Engineer: The target is a putative Fe-Mo cluster-binding NifX family protein from Pectinatus.

Target sequence: MSYKIAAASSDGERVDRHFGHADLFYIAEVADDETYQLTGKRTLKSPCRHGIHDLQEMQKAVEVIADCRYVLCEAIGAGAATVLEQCRITPLETDELITKAIENIILYRKRFKKMQCAAPTT

Starting nanobody, numbered sequentially along the chain: EVQLVESGGGLVQPGGSLTLSCAASGSISRFDTVAWYRQAPGKKRELVAGIISGGTPKYMDSVKGRFTISRDNAKNSVYLQMNSLRAEDTAVYYCAAILVRRLLREYWGQGTLVTVSS

Predicted complex (target, then binder):
Amino acid sequence: MSYKIAAASSDGERVDRHFGHADLFYIAEVADDETYQLTGKRTLKSPCRHGIHDLQEMQKAVEVIADCRYVLCEAIGAGAATVLEQCRITPLETDELITKAIENIILYRKRFKKMQCAAPTT
Amino acid sequence: EVQLVESGGGLVQPGGSLTLSCAASGSISRFDTVAWYRQAPGKKRELVAGIISGGTPKYMDSVKGRFTISRDNAKNSVYLQMNSLRAEDTAVYYCAAILVRRLLREYWGQGTLVTVSS
């Protein structure tokens, strides 16, 4: 099943922005065969200008990346993280290269694919 | 700064049971994914059991029906109940924890030896 990853980045190479201050997200799509492509970028005009966020403003920021499964950011506050999780977007804090962070996500999802849920009967 | 400490390993006869414990210490209070791995002499470390981000426990085929992983969030501890032990279960058992939010940062214990022998 394919999924998308948003990366809060100023340069498209490293994850270098706090979620609350990010105005640019690079978008990667991971295909079912575990290959990926950076497919575009998205802008957000609200959170960095005010320096102050309420839940309504944060939900507008989340809407820009609403189709993503993960968001990579250098840091994220508890309030924003709660809003993201409510929208089924998992925040991941890192300062890594976007490509390395994507590869880590792919490997993590692969780790448990062959295991059985609960004590099995087979 | 996060330390995982396994305990409960030892010598046990085939068919016997053993409970391994893993306690987190240091500055972190919880982790999202926990797992037990083992490494038998001359073999690669292999994943035995895991609990992924609030999901149900999962097991490798060779231990299903015999091993049970659990966690106690109040004690920040993870357990592996091993029943019907066999000689091929002899290995050093390692506890691992993953902080999903920290880009899947992995923390490992030093291991506890389990020997199954008559």

Analyst: All the structures and binding effects here are computed estimates, and none has been tested by experiment.

Engineer: After R101I in CDR3, does the nanobody bind the target more or less avidly?

Analyst: Less avidly, the prediction suggests. Binder R101 lies against target E93, forming a salt bridge and a backbone-to-backbone hydrogen bond with it, and also hydrogen-bonds to the backbone of target I76. Isoleucine has neither the charge nor the side-chain donors, which may explain the drop, but the mutant has no reliable pose to confirm that.

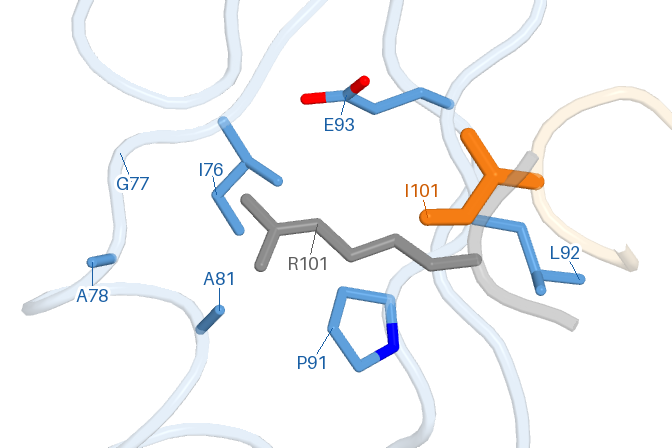
R101I is shown near target I76 and E93, with the old side chain gray, the new one orange and target residues blue. In every panel, a dashed line is a polar contact in that particular model; the discussion ignores those that don't recur across predictions.

Engineer: Gain, loss or no change from K58Y in CDR2?

Analyst: A predicted loss. Binder K58 rests along target M115, Q116 and C117. A flexible lysine may follow that loop more easily than a broad, rigid ring, though the tyrosine's placement is uncertain.

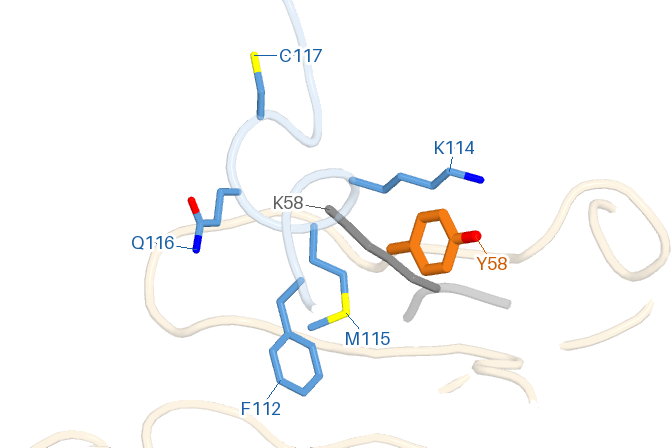
K58Y is shown with target M115, Q116 and C117.

Engineer: Characterise the effect of E106R, in CDR3, on binding to the target.

Analyst: Very unfavourable: predicted binding suffers badly. Binder E106 forms a salt bridge with target R111. Arginine would replace that attraction with neighbouring positive charges, a plausible cause even though no dependable complex emerges.

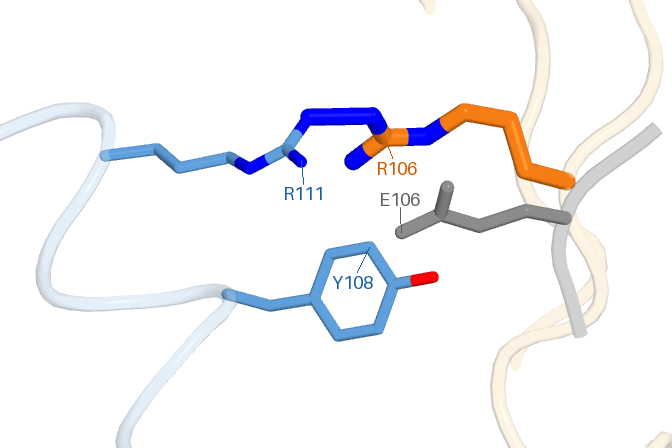
E106R is shown with target Y108 and R111.

Engineer: Should I prioritize K58L when choosing which binders to make?

Analyst: No, deprioritize it; modelled binding falls steeply. Leucine is hydrophobic, like the stem of lysine, but shorter, branched and uncharged. Its contacts are unresolved, so I can only infer that hydrophobicity is not enough beside target M115 to C117.

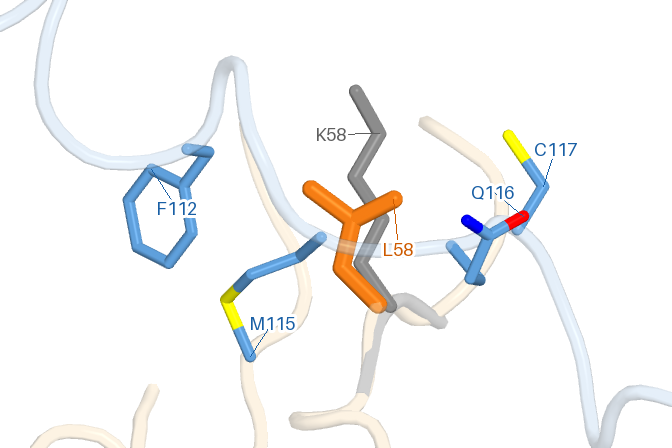
K58L, laid onto the earlier design's pose, is shown with target M115, Q116 and C117.

Engineer: I'm deciding whether to order the E106W design. Does it bind better or worse than the incumbent, our best so far?

Analyst: Much worse, by prediction, so the starting design remains the incumbent. Tryptophan cannot form the salt bridge to target R111, and the design finds no convincing binding position. Since a neutral replacement does badly as well as a positive one, losing the acid may be the shared problem.

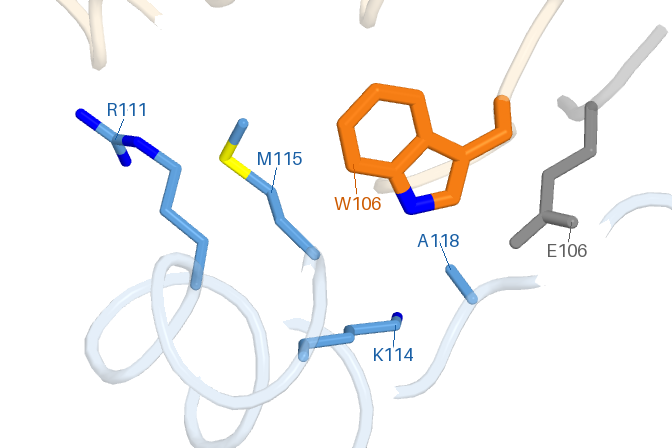
E106W is shown with target R111, K114 and M115.

Engineer: Does I98K, in CDR3, outperform the incumbent at binding?

Analyst: No, it is expected to underperform by a wide margin. Binder I98 sits against Y108 on a target helix. Lysine would bring a charge to that nonpolar contact, near the positive target R111. That could be costly, although the mutant complex is too uncertain to show it.

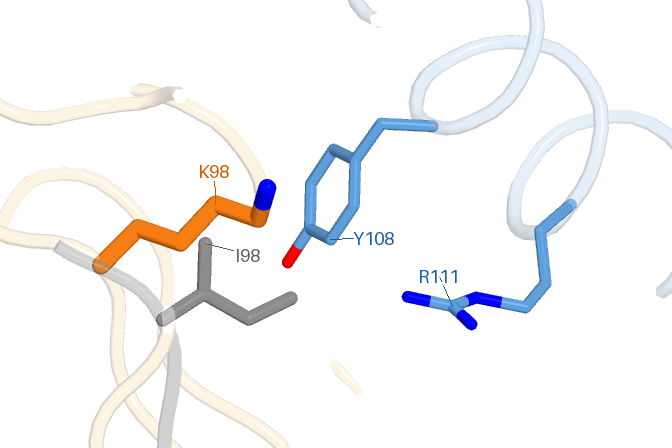
I98K is shown with target Y108 and R111.

Engineer: With R101K, does the nanobody bind more or less avidly?

Analyst: Far less avidly, according to the prediction, and without a trustworthy pose. Lysine keeps the positive charge but lacks arginine's reach and flat, hydrogen-bonding guanidinium group. Taken with R101I, this suggests that the site by target I76 and E93 needs more than charge alone.

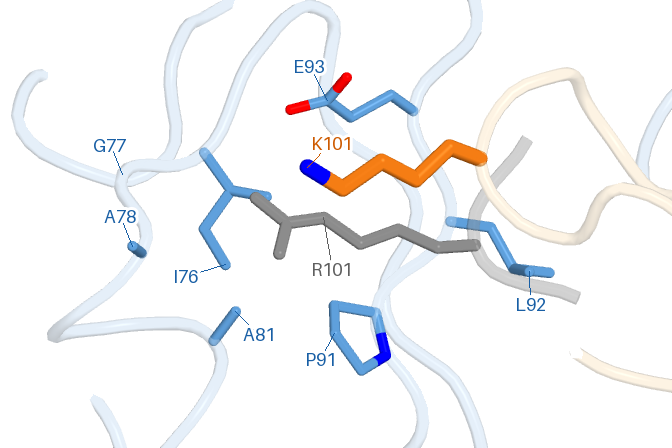
R101K is shown with target I76, L92 and E93.

Engineer: Is K58Q a gain, a loss or no change?

Analyst: A large computed loss. Glutamine is polar and flexible, yet it cannot be placed with confidence along the target loop that lysine follows. Tyrosine, leucine and glutamine all remove both the charge and the long, slender chain, so either feature could matter.

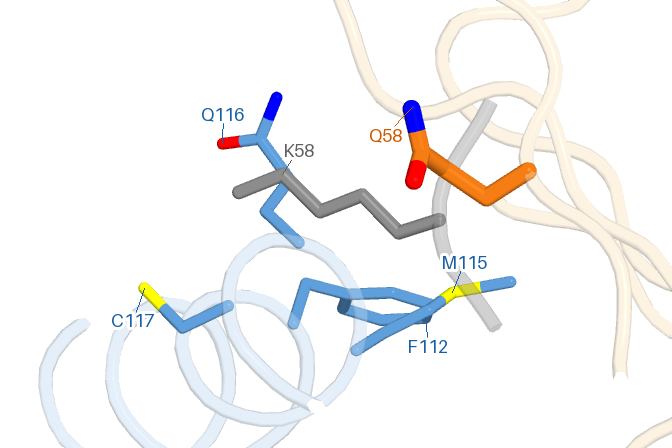
K58Q is shown with target M115, Q116 and C117.

Engineer: How would you characterise the effect of V100P in CDR3?

Analyst: Strongly unfavourable for predicted binding. Binder V100 only grazes target T90, L92 and Y108, so its contacts hardly explain this, and the mutant's pose is unsettled. Proline restricts the backbone and removes its amide hydrogen, which might distort the loop where binder R101 pairs with target E93.

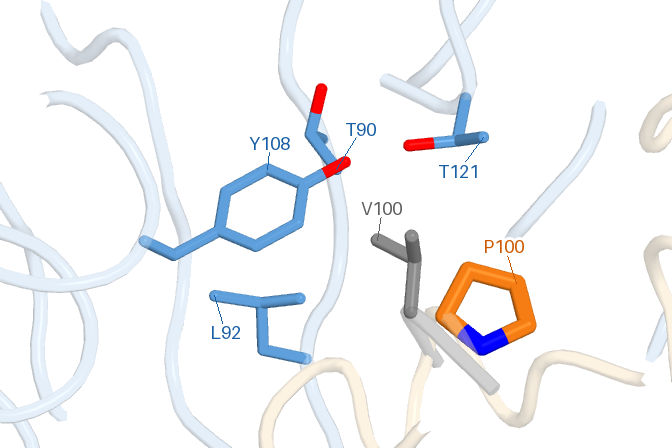
V100P is shown with target T90, L92 and Y108.

Engineer: Should L99Y, also in CDR3, be a priority to make?

Analyst: Yes, prioritize it; predicted binding rises, and this design becomes the incumbent. Neither leucine nor tyrosine here keeps a steady contact with the target. Elsewhere, binder T33 now leans on target Y108 and binder M60 on target K114, while binder D32 comes near target E85, a potentially unhelpful pairing of like charges. The benefit may be indirect, perhaps through loop shape.

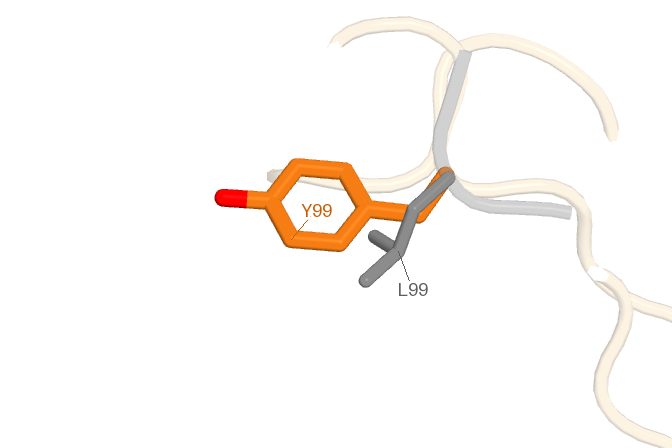
L99Y is shown with no target residue close enough to be drawn.

Engineer: Suppose I order S53N, in CDR2, on top of L99Y. Does it bind better or worse than the incumbent?

Analyst: Worse; modelled binding drops. Binder S53 hydrogen-bonds to target Y108, and asparagine keeps that bond while also pressing against the residue. However, binder T33 loses its packing against target Y108, as does binder M60 against target K114. The larger side chain may gain locally at a cost to the wider fit.

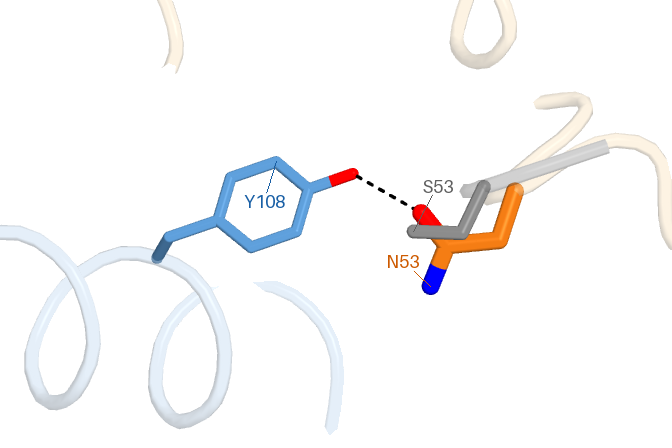
S53N is shown with target Y108.

Engineer: Does adding I98Q give a design that outperforms the incumbent?

Analyst: No, its predicted binding is far weaker. In the incumbent, binder I98 nestles against target Y108 and F112, whereas the glutamine design has no well-defined pose. Charged and neutral polar replacements both do badly, suggesting that this aromatic patch prefers a hydrophobic partner.

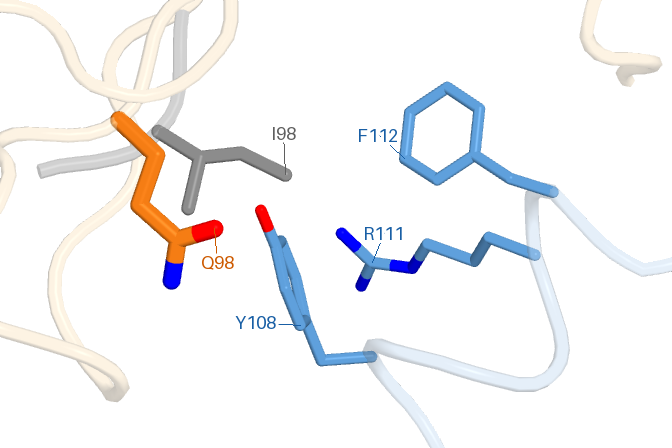
I98Q is shown with target Y108, R111 and F112.

Engineer: After G50Y in CDR2, is binding more or less avid?

Analyst: Much less avid, as modelled. Binder G50 scarcely reaches target M115. Tyrosine contacts target F112 and M115 and hydrogen-bonds to the F112 backbone. But packing is lost between binder I52 and target F112 and between binder T33 and target Y108. Binder D32 also parts from the like-charged target E85, without rescuing the design. The ring may be displacing neighbours that already fit well.

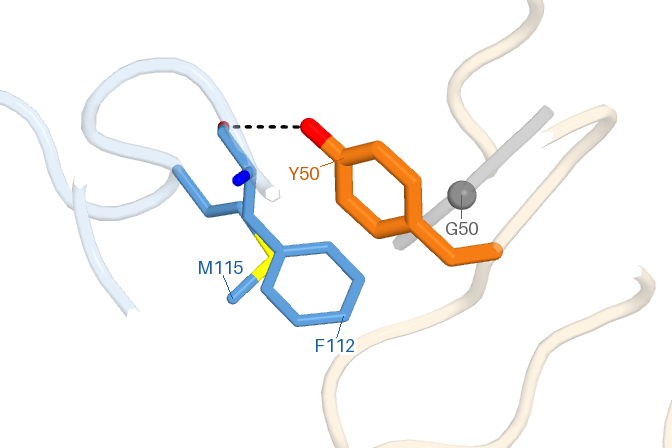
G50Y is shown with target F112 and M115.

Engineer: Gain, loss or no change from T56Y in CDR2?

Analyst: A large predicted loss. Threonine and tyrosine alike only brush target C117, so the local contacts don't explain it. Elsewhere, binder S53 loses its hydrogen bond to target Y108, binder M60 leaves target K114, and binder D32 moves away from target E85. That could reflect a shift in how the nanobody sits.

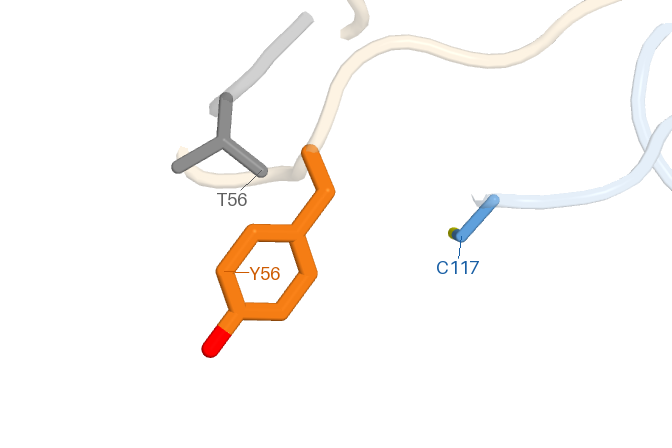
T56Y is shown with target C117.

Engineer: Characterise the effect of L104F, in CDR3, on binding.

Analyst: Very favourable: predicted binding improves greatly, and L99Y+L104F becomes the incumbent. Binder L104 lies against target N104, I105 and Y108. Phenylalanine keeps those contacts and extends to target L92, while binder L103 gains contact with target N104. The ring probably fills the space between the target's helix and strand more fully. That appears to outweigh the packing lost between binder T33 and target Y108 and between binder I98 and target F112.

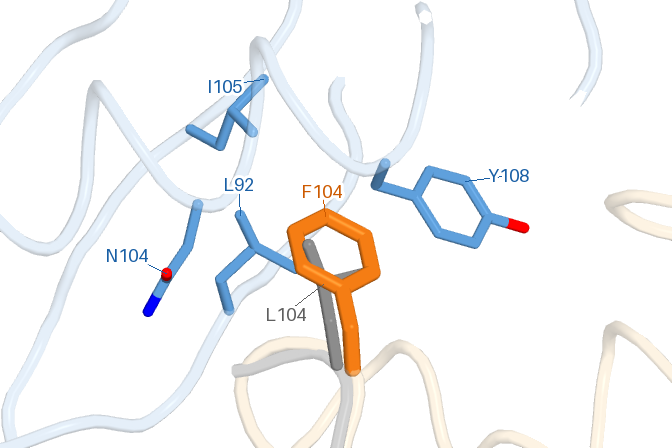
L104F is shown with target L92, N104, I105 and Y108.

Engineer: Should I prioritize adding the neighbouring mutation L103I?

Analyst: No particular reason; expected binding is about the same, so the incumbent stays. Binder L103 touches target L92, T94, A101 and N104. Isoleucine, equally large and also hydrophobic, keeps all but L92, so the different branching seems tolerated.

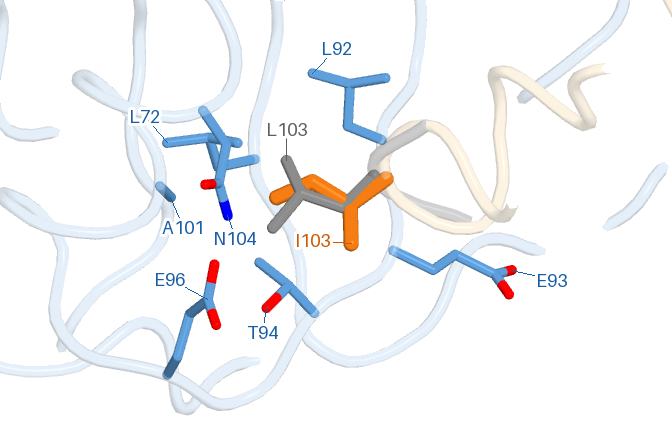
L103I is shown with target L92, T94, A101 and N104.

Engineer: Which design is best overall?

Analyst: L99Y+L104F, which is predicted to bind far better than the starting nanobody and has a confidently modelled interface. Its sequence is: EVQLVESGGGLVQPGGSLTLSCAASGSISRFDTVAWYRQAPGKKRELVAGIISGGTPKYMDSVKGRFTISRDNAKNSVYLQMNSLRAEDTAVYYCAAIYVRRLFREYWGQGTLVTVSS

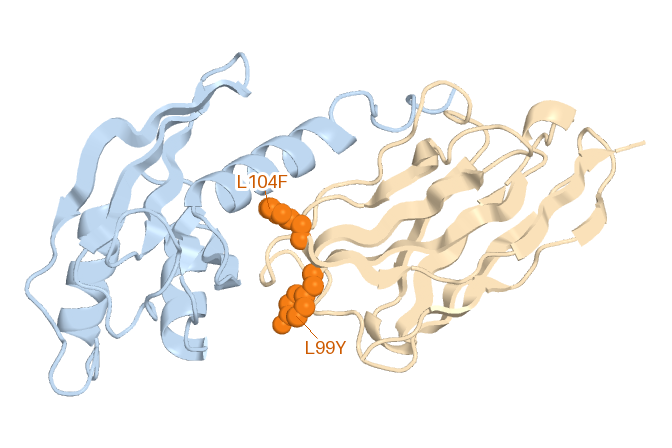
The whole final complex is shown with the target pale blue, the binder pale orange and the L99Y+L104F side chains as orange spheres.

Engineer: What does this target want from a binder?

Analyst: The predictions favor hydrophobic cover over the target helix bearing I105, Y108 and F112 and the nearby strand bearing L92. On the binder, that means phenylalanine at 104, leucine or isoleucine at 103 and isoleucine at 98, with L47 and I52 against target F112. Tyrosine is favored over leucine at binder 99, apparently indirectly.

Around that patch, they favor specific polar partners: glutamate at binder 106 for target R111, and binder T33 and S53 for hydrogen bonds to target Y108. Arginine is preferred at binder 101, which pairs backbones with target E93, although in the final design binder R102 supplies the salt bridge. Lysine is preferred at binder 58, which lines the target loop from K114 to A119 together with binder Y59 and framework residues M60, D61 and K64.

They disfavor polar replacements at binder 98, proline at 100, asparagine at 53, tyrosine at 50 or 56, and every replacement tried at 58, 101 and 106. Added bulk is favored where it extends an existing hydrophobic contact, as at binder 104, but extra local contacts alone do not predict tighter binding.